The target is ribosomal RNA small subunit methyltransferase H from Petrotoga mobilis. Its binding site comprises the edge of a β-strand and the helices on either side, and the starting design is a 66-residue minibinder.

Target sequence: MVEEVLSYMITNKDGIYVDCTAGEGGHIKAILGYTNNKAKVIGVDVDYEVLEIAEERLKDLSDNVVLIKSSYKNIDMVLRGLGIDKVDGFLMDLGVSTFQLKGENRGFSFTKDEPLDMRMDVQSEKDAAYIVNNYSQEDLRRIIFEYGEEKRFAHSISKSIVKNRPINTTQELVDAIRKGLPASQVHERHRHFATKTFQALRIEVNEELKNIEETLSKFESFLKVKARVAVITFHSLEDRIVKNFFKNNERYNFLTPKPILPTQEEIKHNPRSRSAKLRVVEYLGA

Starting binder sequence: MKRRLRVHLEIALSKDDDDDDDGDVEIIYLEIIERPSFDVDEFVENLKKKYGPNIRIKVSYEWIDR

Backbone model:
């Protein structure tokens, strides 16, 4: 989707662009390449480990890039500190990075037995272990139902989690989830049976849905007329927030009446991109 | 090989209301690696101009040997 992001978002090759999800710096490098190093890019990410990768990748472009460890919900403070009144575009690429999924001891994946963490910002106080050991059964049920989209089995899974406390590792959680499901559900799903519960915990630990809407609400103060916002979402909860935010705000116009989907080749190289949706809007002014 | 600094900013932002509750302060942490395109003194001054007496900023530094 990088080519589509560049094609839709870049309107001024000398412009200022904000990557709210800098990650490992891939989009930032692509923006600079597309603009022949004439653009300036501000990148933020809450995860210092992925930003260290981005810093190394972008070290030869240091005059055109500022990388800041921050939640993107603080983008207004970041831009104000940089003395930037208006930008030519914003990018949000939601979801977890390859480093977060494949890195050690982060707790985002259940392919290894790791501490149950899931914090994108490792300096935050509440991790996934806290949630599974301290939330009421009803609060666990609610987040598994709503954020995990586990409509049938949220009750039995939440009950099993409480029964099997304490739960401190990813494999202990997987085992508790298994005990809350009929055997058919363990084997018949297209995805691993724990995937929905892990998604729910990740969203809760990182306040992912709340942060999206809050951040989108801040963009208007910094957008030039005709500046564009590109958002890549990876599940229906994210997509609904993004779509409804812009649909309900007459100051924006969708440039993508239907979301742009990954190609089959992109899915082949990165199967996690199968659920990706790119939406781009143009700011029409006050 | 030149050393670089990692800049740590602890930002305390208070609401301008008359509530005496000390719990009205939001703490925001930012980190930036020093580079030609970033001036920490200018960053801090810009924030102080924007937020006035409602912001307090602590700056600290960490050497990076790479």
């Amino acid at each position: 989707m990088v080519e589509e992001v560049l094609s839709y978002m870049i309107t001024n090759k000398d412009g200022i662009y904000v990557d709210c999800t800098a990650g490992e710096g891939g989009h930032i490098k692509a923006i600079l390449g597309y603009t022949n190093n004439k653009a300036k890019v501000i990148g933020v990410d809450v995860d210092y480990e992925v930003l260290e990768i981005a810093e190394e990748r972008l070290k030869d472009l240091s005059d055109n890039v500022v990388l800041i460890k921050s939640s993107y919900k603080n983008i207004d403070m970041v831009l104000r500190g940089l003395g930037i009144d208006k930008v030519d575009g914003f990018l949000m690429d939601l979801g977890v990075s390859t480093f977060q999924l494949k890195g050690e001891n982060r707790g985002f994946s259940f392919t290894k037995d790791e501490p149950l963490d899931m914090r994108m910002d490792v300096q935050s106080e509440k991790d996934a272990a806290y949630i599974v050991n301290n939330y009421s059964q009803e609060d666990l049920r609610r987040i598994i139902f709503e954020y995990g989209e586990e409509k049938r089995f949220a009750h039995s899974i939440s009950k099993s989690i409480v029964k099997n406390r304490p739960i401190n590792t990813t494999q202990e959680l997987v085992d508790a989830i298994r005990k809350g499901l009929p055997a058919s559900q363990v084997h018949e799903r297209h995805r691993h049976f724990a995937t929905k519960t892990f998604q729910a915990l990740r969203i809760e630990v990182n306040e992912e849905l709340k942060n999206i809407e809050e951040t989108l609400s801040k963009f208007e103060s910094f957008l030039k007329v005709k500046a564009r916002v590109a958002v890549i979402t990876f599940h229906s909860l994210e997509d609904r927030i993004v779509k409804n935010f812009f649909k309900n705000n007459e100051r924006y116009n969708f440039l993508t009446p239907k979301p742009i989907l990954p190609t089959q080749e992109e899915i082949k190289h990165n199967p996690r991109s199968r659920s990706a949706k790119l939406r781009v809007v143009e700011y029409l002014g006050a | 090989m030149k050393r670089r600094l990692r800049v740590h900013l602890e930002i305390a932002l208070s609401k301008d209301d008359d509530d005496d509750d000390d719990g009205d302060v939001e703490i925001i942490y930012l980190e930036i690696i020093e580079r030609p395109s970033f001036d920490v003194d200018e960053f801090v001054e810009n924030l102080k101009k924007k937020y006035g007496p409602n912001i307090r900023i602590k700056v600290s530094y960490e050497w990076i040997d790479r």

The binder's second strand pairs with the target backbone at K69, its helix lies against target M77, R80, G81 and L82, and its arginines reach target E52 and E55. All structures and outcomes described here are computed predictions, untested by experiment. Each mutant carries substitutions in the binder and is compared with the parent, the best design up to that point.

## Mutant 1

L13D, I32M, E42Y and F43T come together. I32 rests on target I68 and F43 on G81 and L82, while L13 and E42 graze M77 and G81, respectively. The mutant ranks far worse. It cannot be placed reliably on the target, so loss of nonpolar packing is only a possible cause.

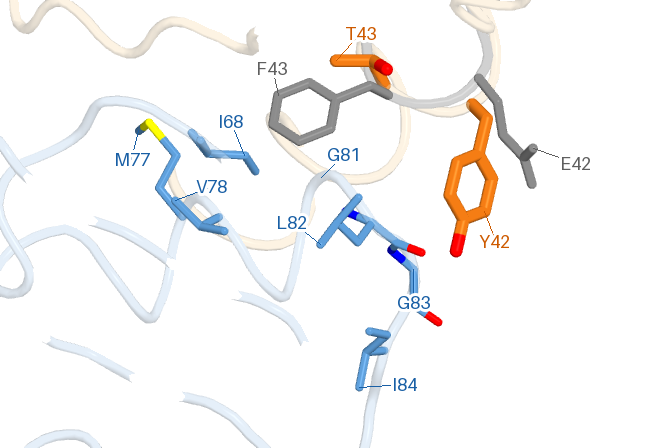
F43T and E42Y overlaid on the parent's pose near target G81 and L82, with old side chains gray, new ones orange and target residues blue. In every panel, a dashed line is a polar contact in that particular model; the description keeps to bonds found in a majority of the models.

## Mutant 2

I11V, R35V, F43D and K50W alter residues that meet target M77, E55, L82 and R80, respectively; R35 also hydrogen-bonds to the target's V65 backbone. This combination ranks far worse, and its binding mode is uncertain. Removing a salt bridge and placing a charge beside a leucine may both contribute.

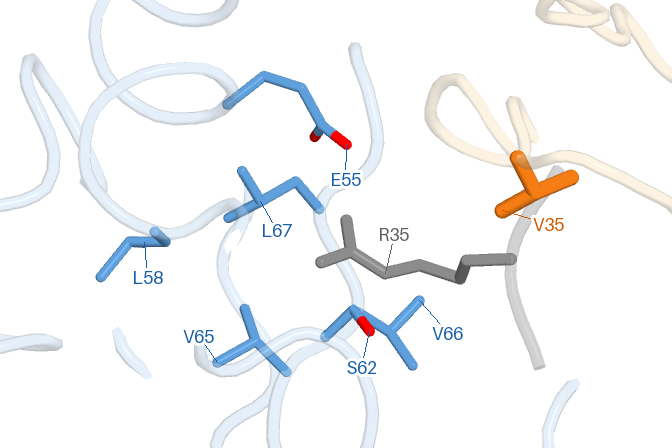
R35V overlaid on the parent's pose near target E55, S62 and V65.

## Mutant 3

L13P replaces a marginal contact with target M77, and L30I changes a side chain lying against target I68 and S70. The pair ranks worse. I30 only brushes the site, and binder Y51 loses its hydrogen bond to target R80, although binder E26 gains a salt bridge to K73. Isoleucine may fit less closely, or proline may distort its strand.

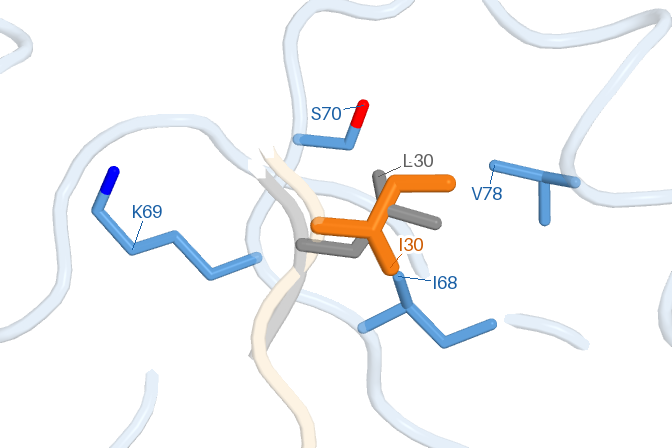
L30I beside target I68, K69, S70 and V78.

## Mutant 4

R4N and R6N replace the salt-bridge partners of target E55 and E52, while I11W and N46Y alter contacts with target M77 and G81. The result ranks far worse, with no dependable placement. Lost charge pairing and added bulk are plausible but inseparable causes.

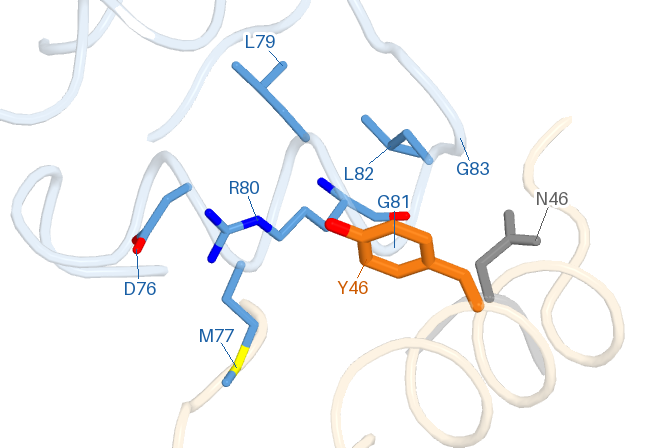
N46Y overlaid on the parent's pose near target R80, G81 and L82.

## Mutant 5

The substitutions are I28V, I33L, N46Y and I55S. I28 lies on target N74 and M77, I33 meets E55, N46 hydrogen-bonds to the G81 backbone, and I55 grazes M77. This mutant also ranks far worse. Its pose is too uncertain for contacts to explain why.

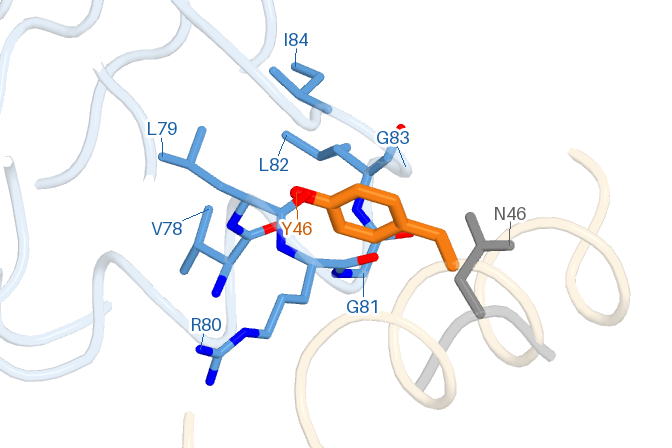
N46Y overlaid on the parent's pose near target G81, L82 and G83.

## Mutant 6

L30F and I33Y introduce rings where leucine meets target I68 and S70 and isoleucine meets target E55. The mutant ranks better and becomes the parent. F30 keeps the old contacts and reaches target N74, M77 and V78. Y33 hydrogen-bonds to target E52, which also gains a salt bridge with binder R4. Broader packing and the new polar contacts probably help, though neither substitution is tested alone.

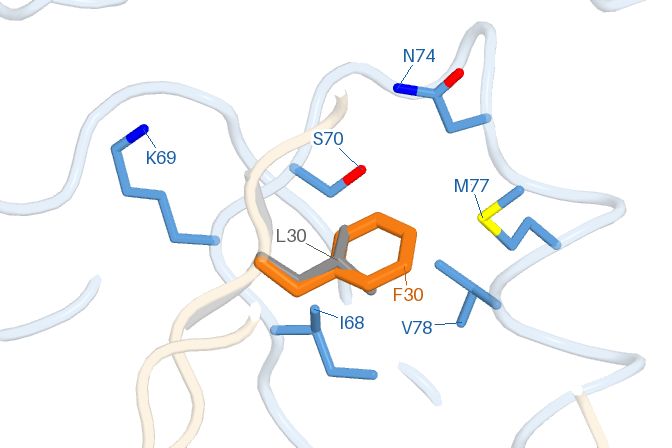
L30F among target I68, S70, N74, M77 and V78.

## Mutant 7

R35A removes the side chain that pairs with target E55 and hydrogen-bonds to the V65 backbone; I55V shortens one that skims target M77. Together they rank worse. A35 touches target V66 and binder Y33 gains backbone pairing with L67, but binder S37 loses its bonds to S62 and V65. The arginine may therefore hold its loop against the target.

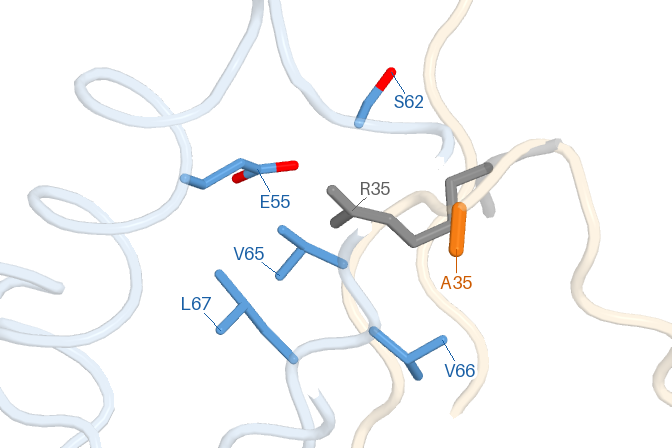
R35A near target E55, S62, V65 and V66.

## Mutant 8

This mutant combines E26K, F30M, E31I and K50Y. E26 grazes target N74, F30 covers the patch around I68 and M77, E31 pairs with the K69 backbone, and K50 lies near the like-charged R80. It ranks better, and all four substitutions pass into the new parent.

M30 retains target I68, M77 and V78, I31 keeps the pairing and adds Y48, Y50 hydrogen-bonds to R80, and K26 stays peripheral. Binder Y33 also pairs with the target's L67 backbone. Relieved repulsion and longer strand pairing plausibly outweigh contacts lost at binder R4 and S37.

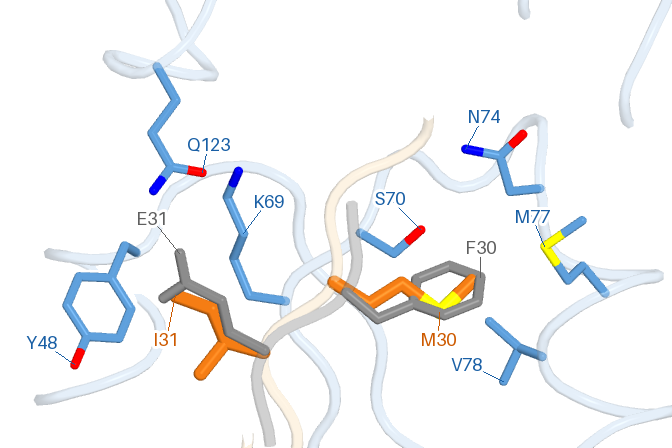
F30M and E31I near target Y48, K69, M77 and V78.

## Mutant 9

R4H, M30L, Y33E and F43Q change residues lying, respectively, near target K59, on the I68 patch, against Y48, L51, E52, E55 and L67, and on G81 and L82. The mutant ranks far worse. The binder shifts, leaving L30 on target K69 and E33 just reaching S62. Repulsion from the target's glutamates and the loss of two rings are likely contributors.

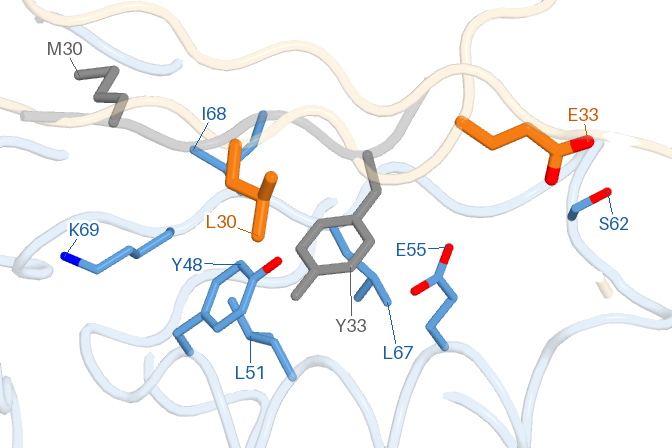
Y33E and M30L near target E55, S62, L67 and K69.

## Mutant 10

F43T and N46L alter the contacts around target G81 and L82, while K26Q and E62W change residues that skim target N74 and Y48. This set ranks far worse. T43 hydrogen-bonds to the target's G81 backbone but no longer covers L82, and L46 cannot make asparagine's side-chain bond. The binder helix probably sits less securely.

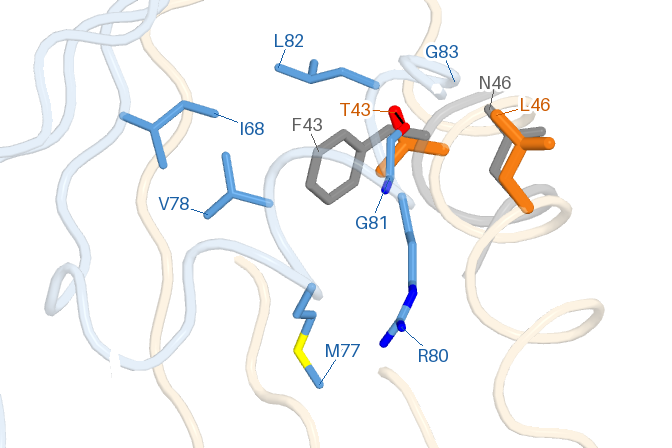
N46L and F43T near target R80, G81, L82 and G83.

## Mutant 11

E62D shortens a residue that brushes target Y48, and R66L replaces the terminal residue, which has no persistent contact. The ranking is essentially unchanged, so the parent is retained. L66 now lies against target E52 and E55, but a leucine on charged surface may offer little.

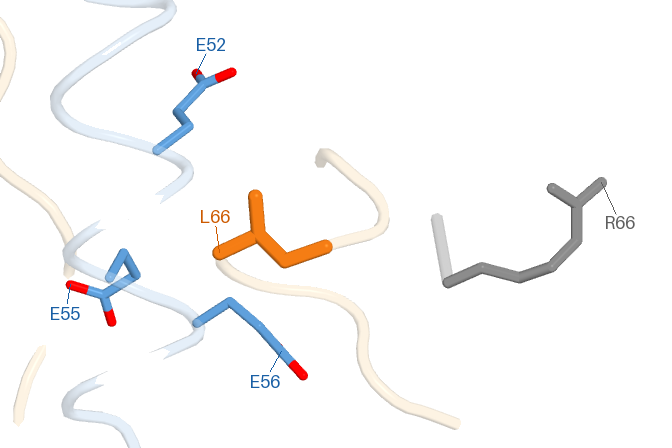
R66L near target E52, E55 and E56, with the parent overlaid on the new pose.

## Mutant 12

The substitutions are K26N, I31W, N46Y and Y51E. K26 grazes target N74, I31 meets Y48 and K69, N46 bonds to G81, and Y51 covers M77 while bonding to R80. The mutant ranks worse. W31 preserves its predecessor's contacts, whereas Y46 packs without the hydrogen bond and E51 disengages, suggesting that the cost lies in the binder helix.

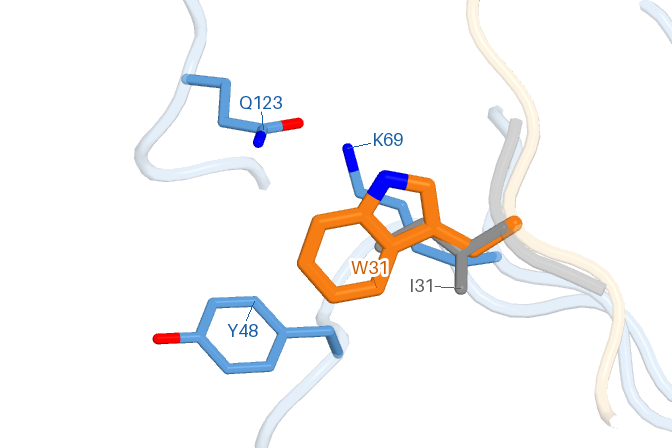
I31W beside target Y48, K69 and Q123.

## Mutant 13

I11Y and M30N change two residues resting on target M77, I31Q changes the partner of Y48 and K69, and E42S alters a slight contact with G81. The combination ranks far worse. Y11 still meets target M77, but the binder moves, and N30 and Q31 make only glancing contacts. A polar side chain at binder position 30 probably suits the nonpolar patch poorly.

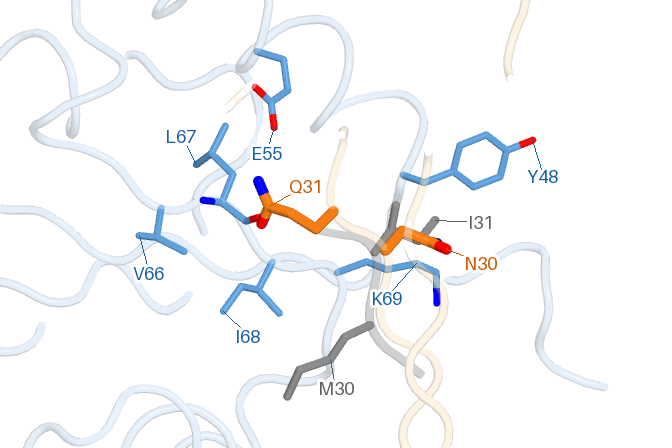
I31Q and M30N near target Y48, I68 and K69, with the parent overlaid on the new pose.

## Mutant 14

R4E, I11K, E42R and L47T come together. R4 lies near target K59, I11 rests on M77, E42 skims G81, and L47 covers M77, R80 and G81. Against the parent, this ranks far worse. T47 scarcely reaches target G81, K11 brings a charge to M77, and E4 approaches the like-charged E52; any of these could contribute.

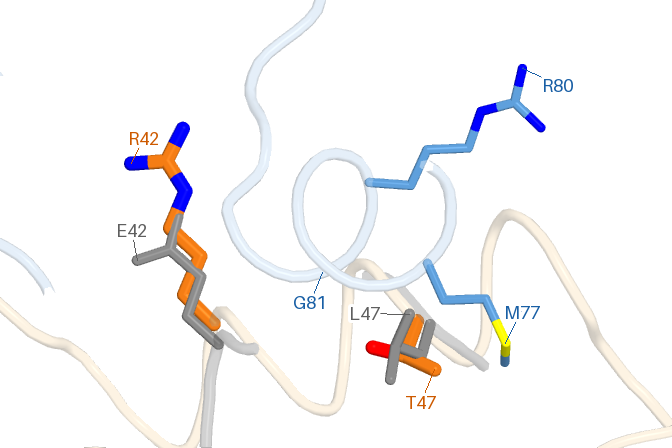
L47T and E42R near target M77, R80 and G81.

## Mutant 15

R6F replaces the salt-bridge partner of target E52, and Y50R replaces a hydrogen-bond partner of target R80. The pair ranks worse. F6 finds no lasting contact, R50 sets a positive charge beside R80, and binder Y51 loses its packing there. Poorer electrostatics at either site could account for the decline.

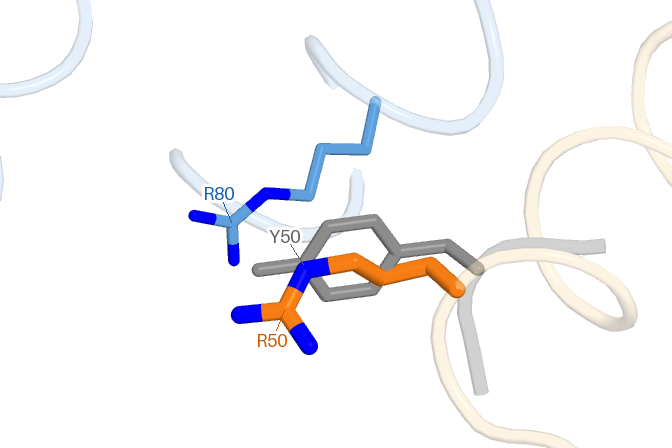
Y50R beside target R80.

## What the target favors

The best design overall is mutant 8, which differs from the start by E26K, L30M, E31I, I33Y and K50Y.

Final binder sequence: MKRRLRVHLEIALSKDDDDDDDGDVKIIYMIIYERPSFDVDEFVENLKKYYGPNIRIKVSYEWIDR

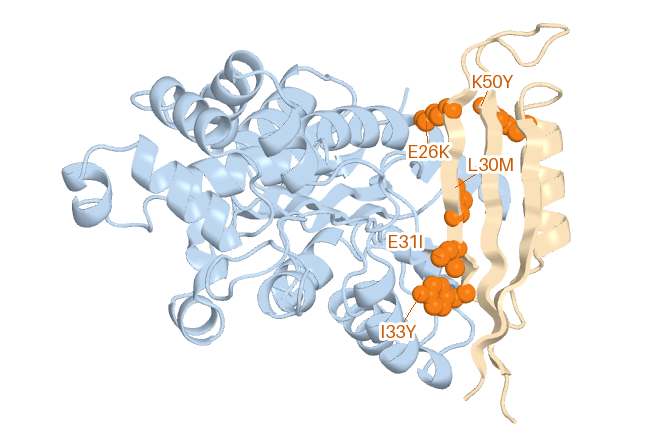
The final complex, with the target pale blue, the binder pale orange and side chains that differ from the start as orange spheres.

The predictions favor a binder strand whose positions 31 and 33 pair with the target backbone at K69 and L67. They favor methionine or phenylalanine at 30 against target I68, M77 and V78, a nonpolar residue at 31 beside Y48, and tyrosine at 33 reaching E52. On the binder helix, the preferred pattern has F43 and L47 for nonpolar packing, N46 for the target's G81 backbone, and tyrosines at 50 and 51 around target R80. Binder arginines at 6 and 35 complement target E52 and E55.

Because substitutions always come in groups, these individual preferences remain inferences. The predictions argue against small or polar replacements at binder positions 30, 43 and 47, like charges facing target R80 or E52, and removal of the side chains that hydrogen-bond to the target backbone from positions 35 and 46.